Scientist: This site on the DinB-like domain-containing protein from Deinococcus mixes nonpolar patches with charged side chains. How can a 63-residue minibinder cover the patches without stranding the charges away from water?

The target is: MAALRAFYPTSEVALAQLHREIDAFEQALHGAAPHWGTRMPGRDWTPAQEAEHTILVNEGTAKLARLLLSERPLRETAPQEGRTENGRRLAPPGTEPGPEQPLETLLARNAATRALLAGVQADPNPDRTFPHPFMGNIDALDWLRMAAWHTRHHRKTLQAGVDRLTAGERTED

The starting binder is: MSKVEKLLEEIAKKRGMSMAVENYMRIFYTVYVNMGDKEDLMRSLKKVLTPEELKEVEELLNQ

Structure prediction before any mutation:
């Protein structure tokens, strides 16, 4: 968290950057249209799969942040201490991220997430947190910082993969 | 942990979902518990669950 707080030191910076990345991600989706269902070089994912993962994370984070920023009393939920494994995952190949979706559907979902975040202000509040699997109990501002960073990361991954496909590179490794 | 959360955890294990996807299903449920909007929960879970899994979740919610 220290590095993310350094990159996005205030609510104003973090929210402005998150909105900028959601906008930039929308542009990256349009750029991915010609290759939507084609696996990107060096990855197991298509542009459609990269996009849906990123948007799903942002949808959940926006809803969680709005809850944490609300005045509603939080019902106590036991933190999920679930170990994802204990030697064995009995998974046949997982269907992650989710069902493949058309570009226009994901564009609409991305726009709806932007609308949920419109006008949001997120001052630090250590008394209203939700557990993150790797970062512990973090507040709405930190969740939004992570969303900004995560969206930027996947946007760059998506753009690089699409650029290679557009250039006609088909390195299968 | 609620019956719904246990079901979501079982689904995640069975399908080999990443910790990220499993965590976001828990987030959707937590938002529902605190906001009371069942339709929002079902719309959110529809993005990652099969129709059969959605039906199981809905049946638990009606208990």
């Amino acid at each position: 968290m220290a590095a993310l707080r350094a990159f996005y030191p205030t609510s104003e910076v973090a929210l402005a950057q998150l909105h900028r990345e959601i906008d930039a991600f929308e542009q990256a989706l349009h750029g991915a249209a010609p290759h939507w269902g084609t696996r990107m070089p060096g990855r197991d994912w298509t542009p459609a799969q990269e996009a849906e993962h990123t948007i799903l994370v942002n949808e959940g984070t926006a809803k969680l942040a709005r809850l944490l920023l609300s005045e509603r009393p939080l019902r106590e939920t036991a933190p999920q201490e679930g170990r994802t494994e204990n030697g064995r995952r009995l998974a046949p190949p997982g269907t992650e991220p989710g069902p493949e979706q058309p570009l226009e559907t994901l564009l609409a979902r991305n726009a709806a997430t932007r609308a949920l975040l419109a006008g949001v202000q997120a001052d630090p509040n250590p008394d209203r947190t939700f557990p993150h699997p790797f970062m512990g109990n973090i507040d709405a501002l930190d969740w939004l910082r992570m969303a900004a960073w995560h969206t930027r990361h996947h946007r760059k991954t998506l753009q690089a993969g699409v650029d290679r496909l557009t250039a006609g590179e088909r390195t299968e490794d | 942990m609620s019956k719904v959360e246990k079901l979501l955890e079982e689904i995640a294990k069975k399908r080999g979902m990443s910790m990220a996807v499993e965590n976001y299903m828990r987030i959707f449920y937590t938002v529902y518990v605190n906001m009371g909007d069942k339709e929002d929960l079902m719309r959110s879970l529809k993005k990652v669950l099969t129709p059969e899994e959605l039906k199981e979740v809905e049946e638990l919610l009606n208990q």

Colleague: All the structures and outcomes here are computed predictions, untested by experiment. Each trial mutates the template, meaning the best binder so far, and is compared with it.

Scientist: M1S+E9Y alters the binder's terminal loop and helix 1, at residues with no lasting target contact. How does it change affinity?

Colleague: It is predicted to lower it. Y9 rests against target R83 while S1 stays free, and these contacts don't explain the loss.

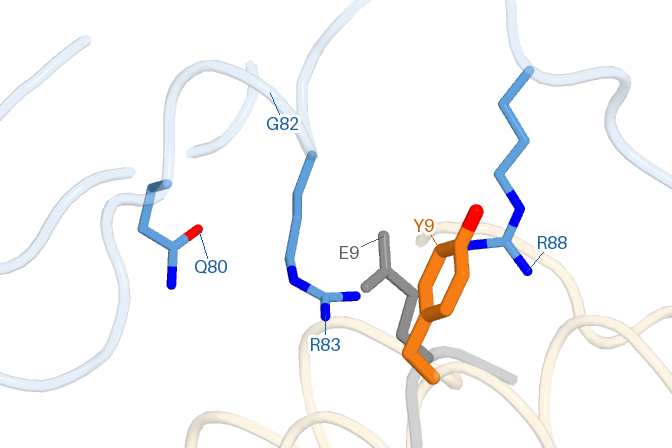
E9Y near target Q80, R83 and R88, with the old side chain gray, the new one orange and target residues blue. Throughout, dashed lines are the polar contacts of just the one model drawn; the description keeps to bonds found in a majority of the models.

Scientist: In helix 2, binder M35 lies against target L67 and R72. In helix 3, D40 and K47 form salt bridges with target K63 and E59 respectively, and K47 also meets target R109. Would M35G+D40E+K47G raise or lower binding?

Colleague: Lower it, the predictions say. E40 keeps its bridge and binder S44 gains a hydrogen bond to target K63, but both glycines only graze the target. Stripping the side chain from position 35 may cost packing, though its effect isn't isolated.

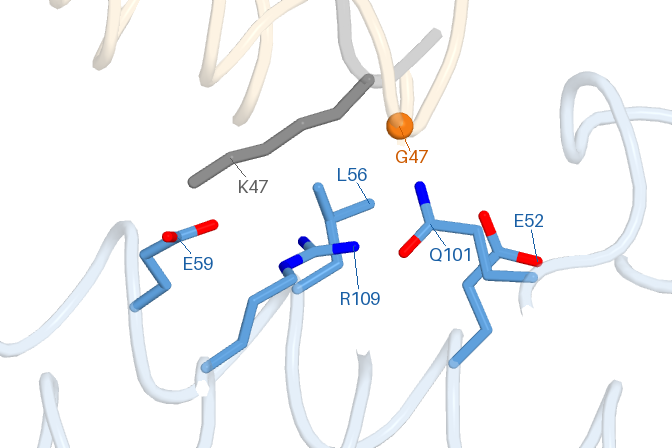
K47G near target E59 and R109.

Scientist: A20 in helix 2 has no regular partner, and V48 in helix 3 touches target L56. Would A20E+V48I be worth keeping?

Colleague: Yes, predicted binding improves, and this becomes the template. E20 lies against target V57 and hydrogen-bonds to target H150. I48 retains the leucine contact, and binder S44 bonds to target K63. A carboxylate reaching the histidine plausibly helps, though the larger I48 may contribute.

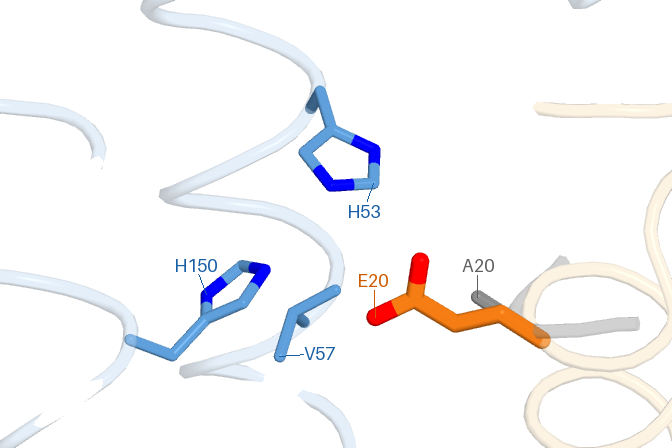
A20E near target H53, V57 and H150.

Scientist: E9K+K14E reverses charges on helix 1, where E9 brushes target R83 and K14 is free. Is it worth pursuing?

Colleague: No, it is expected to bind worse. K9 still brushes the arginine, E14 stays free, and binder V21 loses target E96. The contacts offer no clear cause.

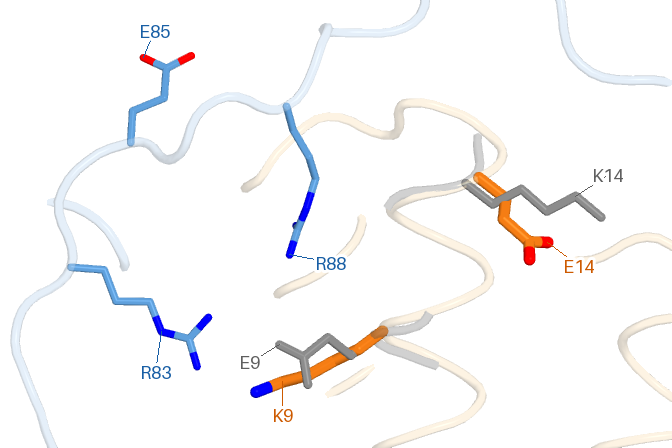
E9K+K14E near target R83, E85 and R88.

Scientist: R15 in helix 1 touches target P97, while binder E20 engages target V57 and H150. How does R15Y+E20Q affect the thermodynamic favourability of binding?

Colleague: It goes down in the model. Y15 meets target P92, Q20 only skims its neighbours, and binder E22 loses its bridge to target R88. Neutral glutamine may be a poorer histidine partner than glutamate, but either mutation could be responsible.

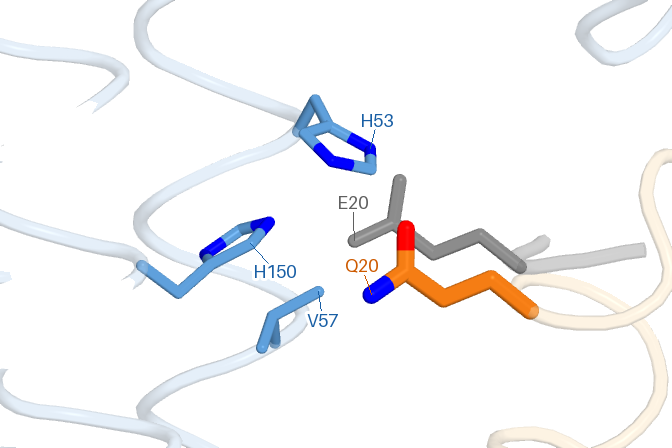
E20Q near target H53, V57 and H150.

Scientist: M19 in helix 2 rests on target P133 and F134. Binder E9 grazes target R83, and E20 bonds to target H150. What does E9A+M19E+E20A do to affinity?

Colleague: Predicted affinity falls. A9 is free, E19 retains only target F134, and A20 cannot make the hydrogen bond. Both that loss and a charge placed beside a nonpolar patch could hurt.

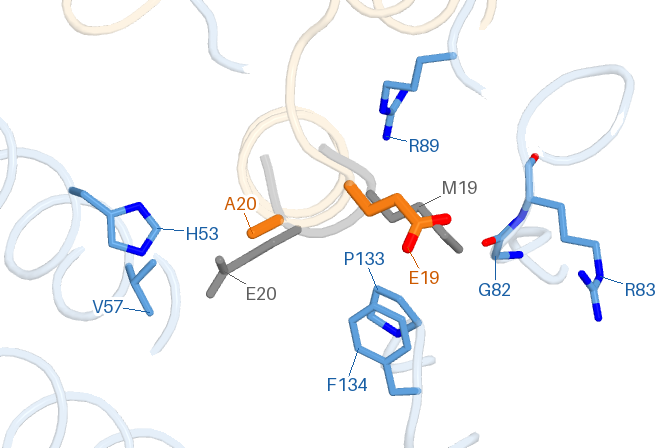
M19E+E20A near target H53, P133, F134 and H150.

Scientist: K13 in helix 1 just reaches target R88, and V33 in helix 2 sits against target R75. Would K13Y+V33A strengthen or weaken binding?

Colleague: It is predicted to weaken it greatly. The binder can't be placed reliably, so there are no new contacts to interpret.

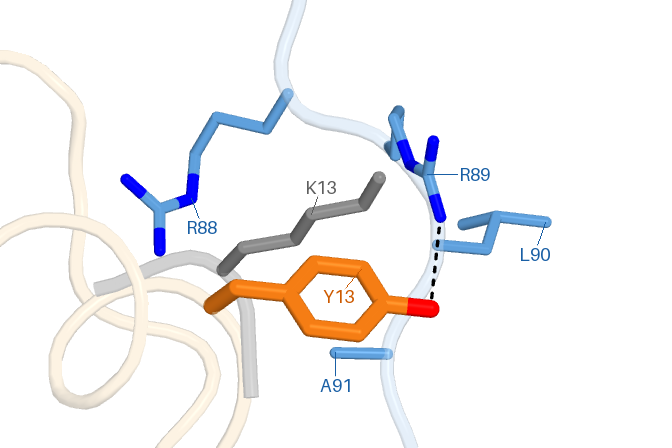
K13Y near target R88 and R89.

Scientist: On helix 2, E22 forms a salt bridge with target R88, and T30 touches target T77 and F130. Would E22K+T30M be worth adopting?

Colleague: No, modelled binding declines sharply. K22 finds no partner, while M30 keeps the threonine's neighbours and adds target R75. Reversing a charge near arginines may hurt, as may extra bulk at position 30.

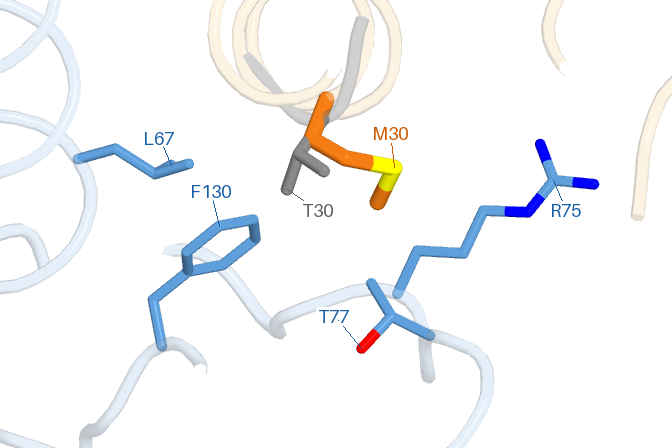
T30M near target R75, T77 and F130.

Scientist: N23 in helix 2 touches target P133 and bonds to the backbone of target P131. Binder M35 meets target L67 and R72, and E9 skims target R83. Is E9K+N23M+M35Y worth pursuing?

Colleague: Yes, it is predicted to bind better and becomes the template. M23 nestles against target H132, P133 and W143, Y35 keeps the methionine's partners, and K9 is free. Binder Y29, T30 and V33 gain interactions with target T77, although E22 loses its bridge. Flexible, nonpolar M23 probably suits those rings, but the credit can't be divided.

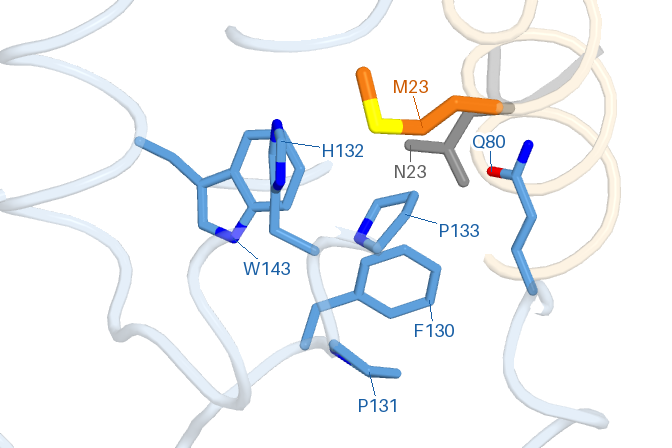
N23M near target H132, P133 and W143.

Scientist: R26 in helix 2 bonds to the backbone of target A78 and touches target Q80. Binder K47 contacts target L56 and R109 and bridges to target E59. How does R26K+K47G affect the favourability of binding?

Colleague: Computed favourability goes up, so both mutations join the template. K26 preserves the arginine's contacts, G47 only brushes the target, and binder E5 and F28 gain contact with target A78 and E59 respectively. Removing a positive charge beside target R109 may outweigh the lost bridge. K47G also appeared in an earlier losing combination, so any benefit may have been masked there.

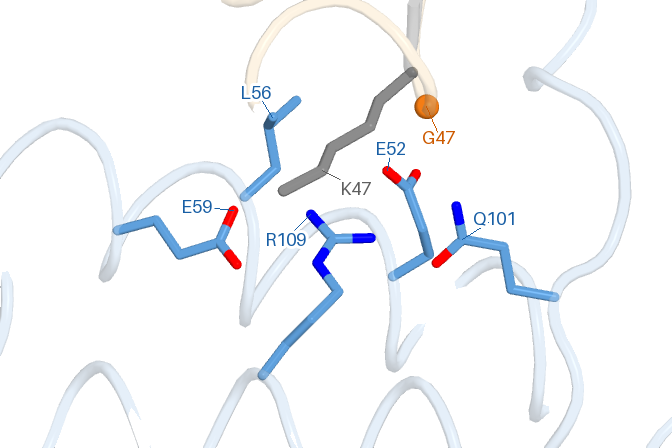
K47G near target L56, E59 and R109.

Scientist: Binder loop residue M17 is free, and M19 touches target R89, P133 and F134. I27 in helix 2 sits among target G60, L64, F130 and W143. How does M17L+M19I+I27K change affinity?

Colleague: Expected affinity drops steeply. L17 makes glancing contacts, and I19 loses the arginine. K27 stays in the pocket and bonds to target T61, while binder Y24 loses its own bond there and E20 loses its bond to target H150. Burying a charge among nonpolar groups is the likeliest cost.

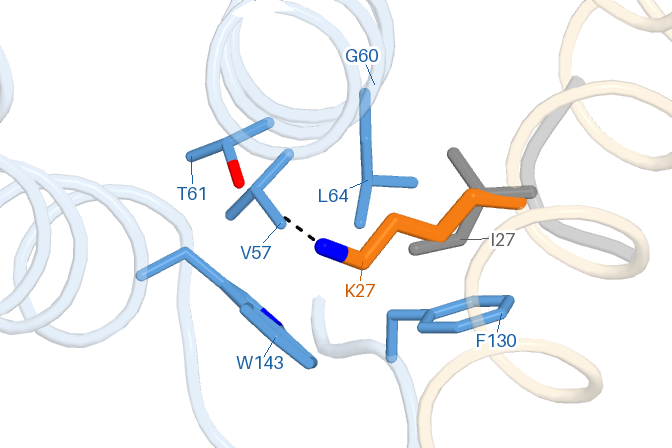
I27K near target T61, L64, F130 and W143.

Scientist: F28 in helix 2 spans target L56, E59, G60 and K63, and binder V33 touches target R75 and T77. Would F28M+V33I raise or lower binding?

Colleague: Lower it substantially, by prediction. M28 scarcely reaches target G60, and I33 keeps only target R75. Glycine leaves a flat spot on a helix, which a ring probably covers better than methionine does.

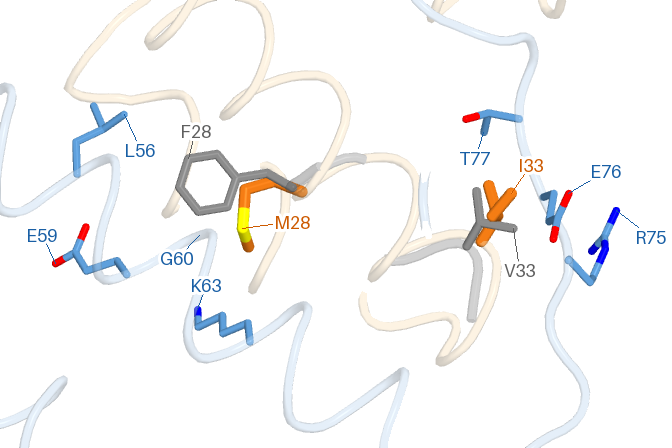
F28M+V33I near target G60, K63, R75 and T77.

Scientist: E22D+F28V replaces the same ring, along with a glutamate that now just grazes target R83. Would it be worth keeping?

Colleague: No, predicted binding is far weaker. D22 is free, V28 merely brushes target K63, and binder M1 and E5 lose target A78. Valine seems too short to cover the ring's patch.

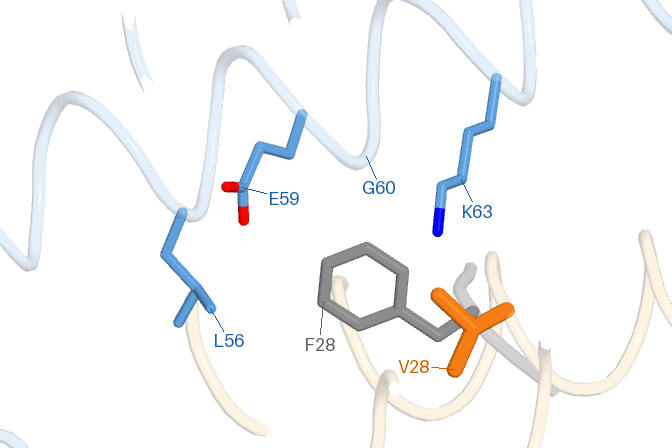
F28V near target L56, E59, G60 and K63.

Scientist: E22D+F28N+G47K changes those positions plus binder G47, which skims target E52, G98, P99 and Q101. Is this variant worth pursuing?

Colleague: No, it binds worse in the model. D22 is free, N28 hydrogen-bonds to target K63, and K47 bridges to target E59 beside target R109. Binder E20 loses its bonds to target H53 and H150. The new polar contacts apparently don't repay those losses and the missing ring.

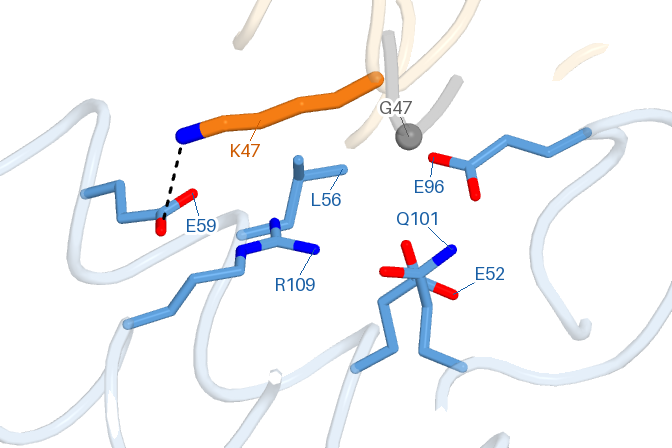
G47K near target E59 and R109.

Scientist: Binder M1 now touches target A78, and I27 occupies the pocket by target L64, F130 and W143. How does M1T+I27Y affect the favourability of binding?

Colleague: It falls a long way in the prediction, and no dependable bound arrangement emerges. Tyrosine may be too bulky for the pocket, but there are no contacts to confirm that.

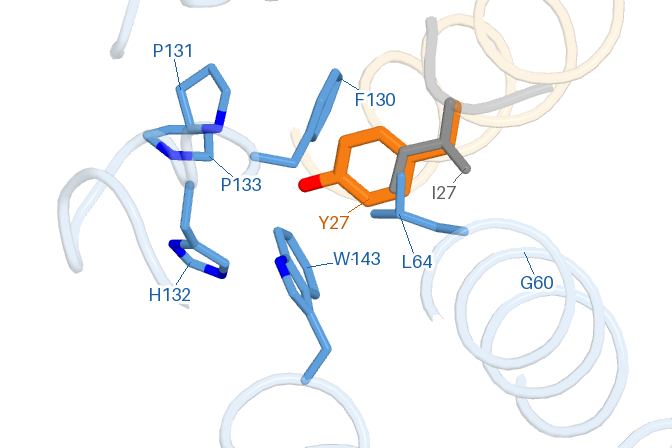
I27Y near target G60, L64, F130 and W143.

Scientist: Binder Y35 lies on target L67 and R72, while G47 hardly meets the target. What does Y35M+G47K do to affinity?

Colleague: It is expected to reduce it. M35 keeps the same partners. K47 regains its bridge to target E59, close to target R109, while binder F28 loses contact with that glutamate. This fits a cost from charge repulsion, though losing tyrosine could matter too.

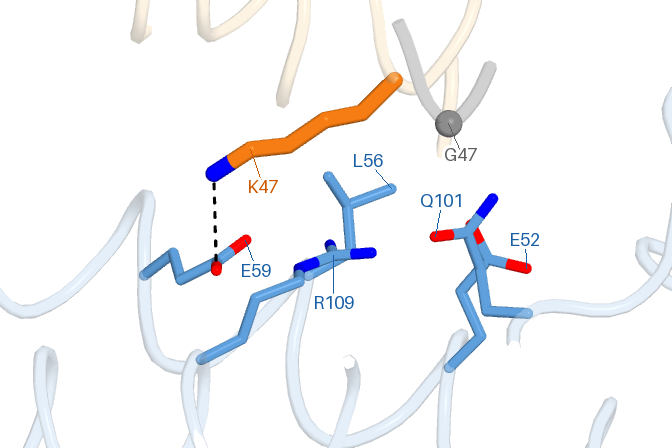
G47K near target L56, E59 and R109.

Scientist: Binder loop residue S18 brushes target R89, P92 and T95. Binder E20 bonds to target H53 and H150, and F28 covers target G60. Would S18I+E20R+F28I raise or lower binding?

Colleague: Predicted binding is much lower. I18 meets target W45 and H53, and R20 still bonds to target H150, but I28 has no lasting contact. Losing the ring and the carboxylate probably both matter.

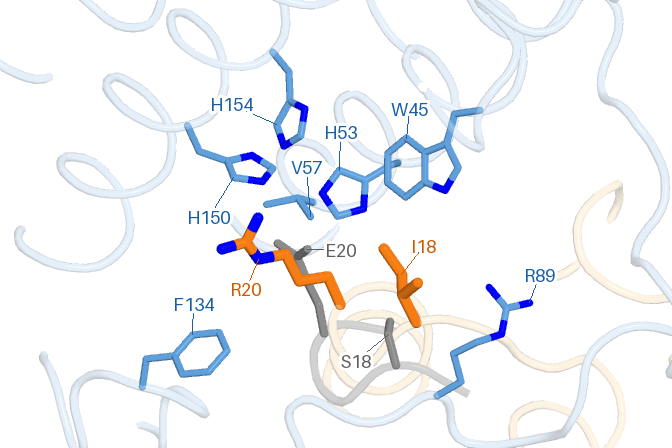
S18I+E20R near target W45, H53 and H150.

Scientist: On helix 2, K26 bonds to the backbone of target A78 and touches target Q80, while V31 leans on target K63. Would K26M+V31S be worth adopting?

Colleague: No, computed binding declines severely. M26 disengages, S31 only grazes the lysine, and binder Y29 and V33 lose target T77. Methionine's side chain can't donate the hydrogen bond and serine offers less nonpolar surface, so either could loosen the helix's hold.

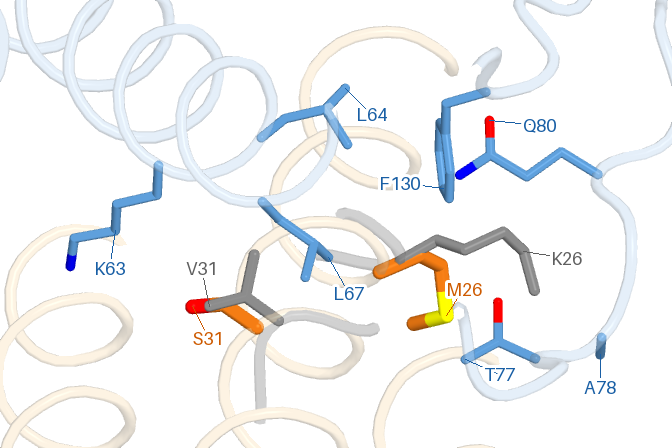
K26M+V31S near target K63, A78 and Q80.

Scientist: Which design comes out best?

Colleague: The template carrying E9K+A20E+N23M+R26K+M35Y+K47G+V48I. It is predicted to bind far better than the start, with a confidently modelled interface.

Its sequence is: MSKVEKLLKEIAKKRGMSMEVEMYMKIFYTVYVNYGDKEDLMRSLKGILTPEELKEVEELLNQ

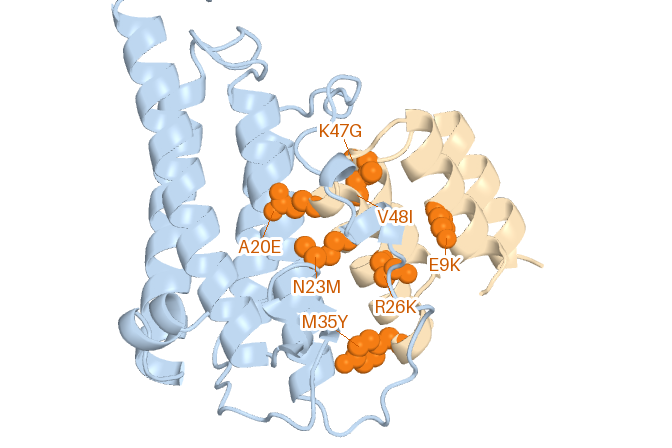
The final complex, with the target pale blue, the binder pale orange and side chains that differ from the start as orange spheres.

Scientist: So what does this target want from a binder?

Colleague: Since mutations always came in groups, individual preferences are inferences. The predictions favor a largely nonpolar face on helix 2: methionine at 23 against target H132, P133 and W143, isoleucine at 27 by target L64 and F130, and aromatic Y24 and F28 over target G60. Binder M19, V31, V33 and Y35 extend that face.

Around it, they favor well-matched polar groups: glutamate at 20 for target H53 and H150, threonine at 30 for target T77, and a positive hydrogen-bond donor at 26 for the backbone of target A78. On helix 3, D40 and S44 hold target K63, I48 covers target L56, and glycine at 47 keeps charge away from target R109.

They disfavor replacing the ring at binder position 28, putting a charge or a bulky ring at 27, giving up the carboxylate at 20, and returning lysine to 47.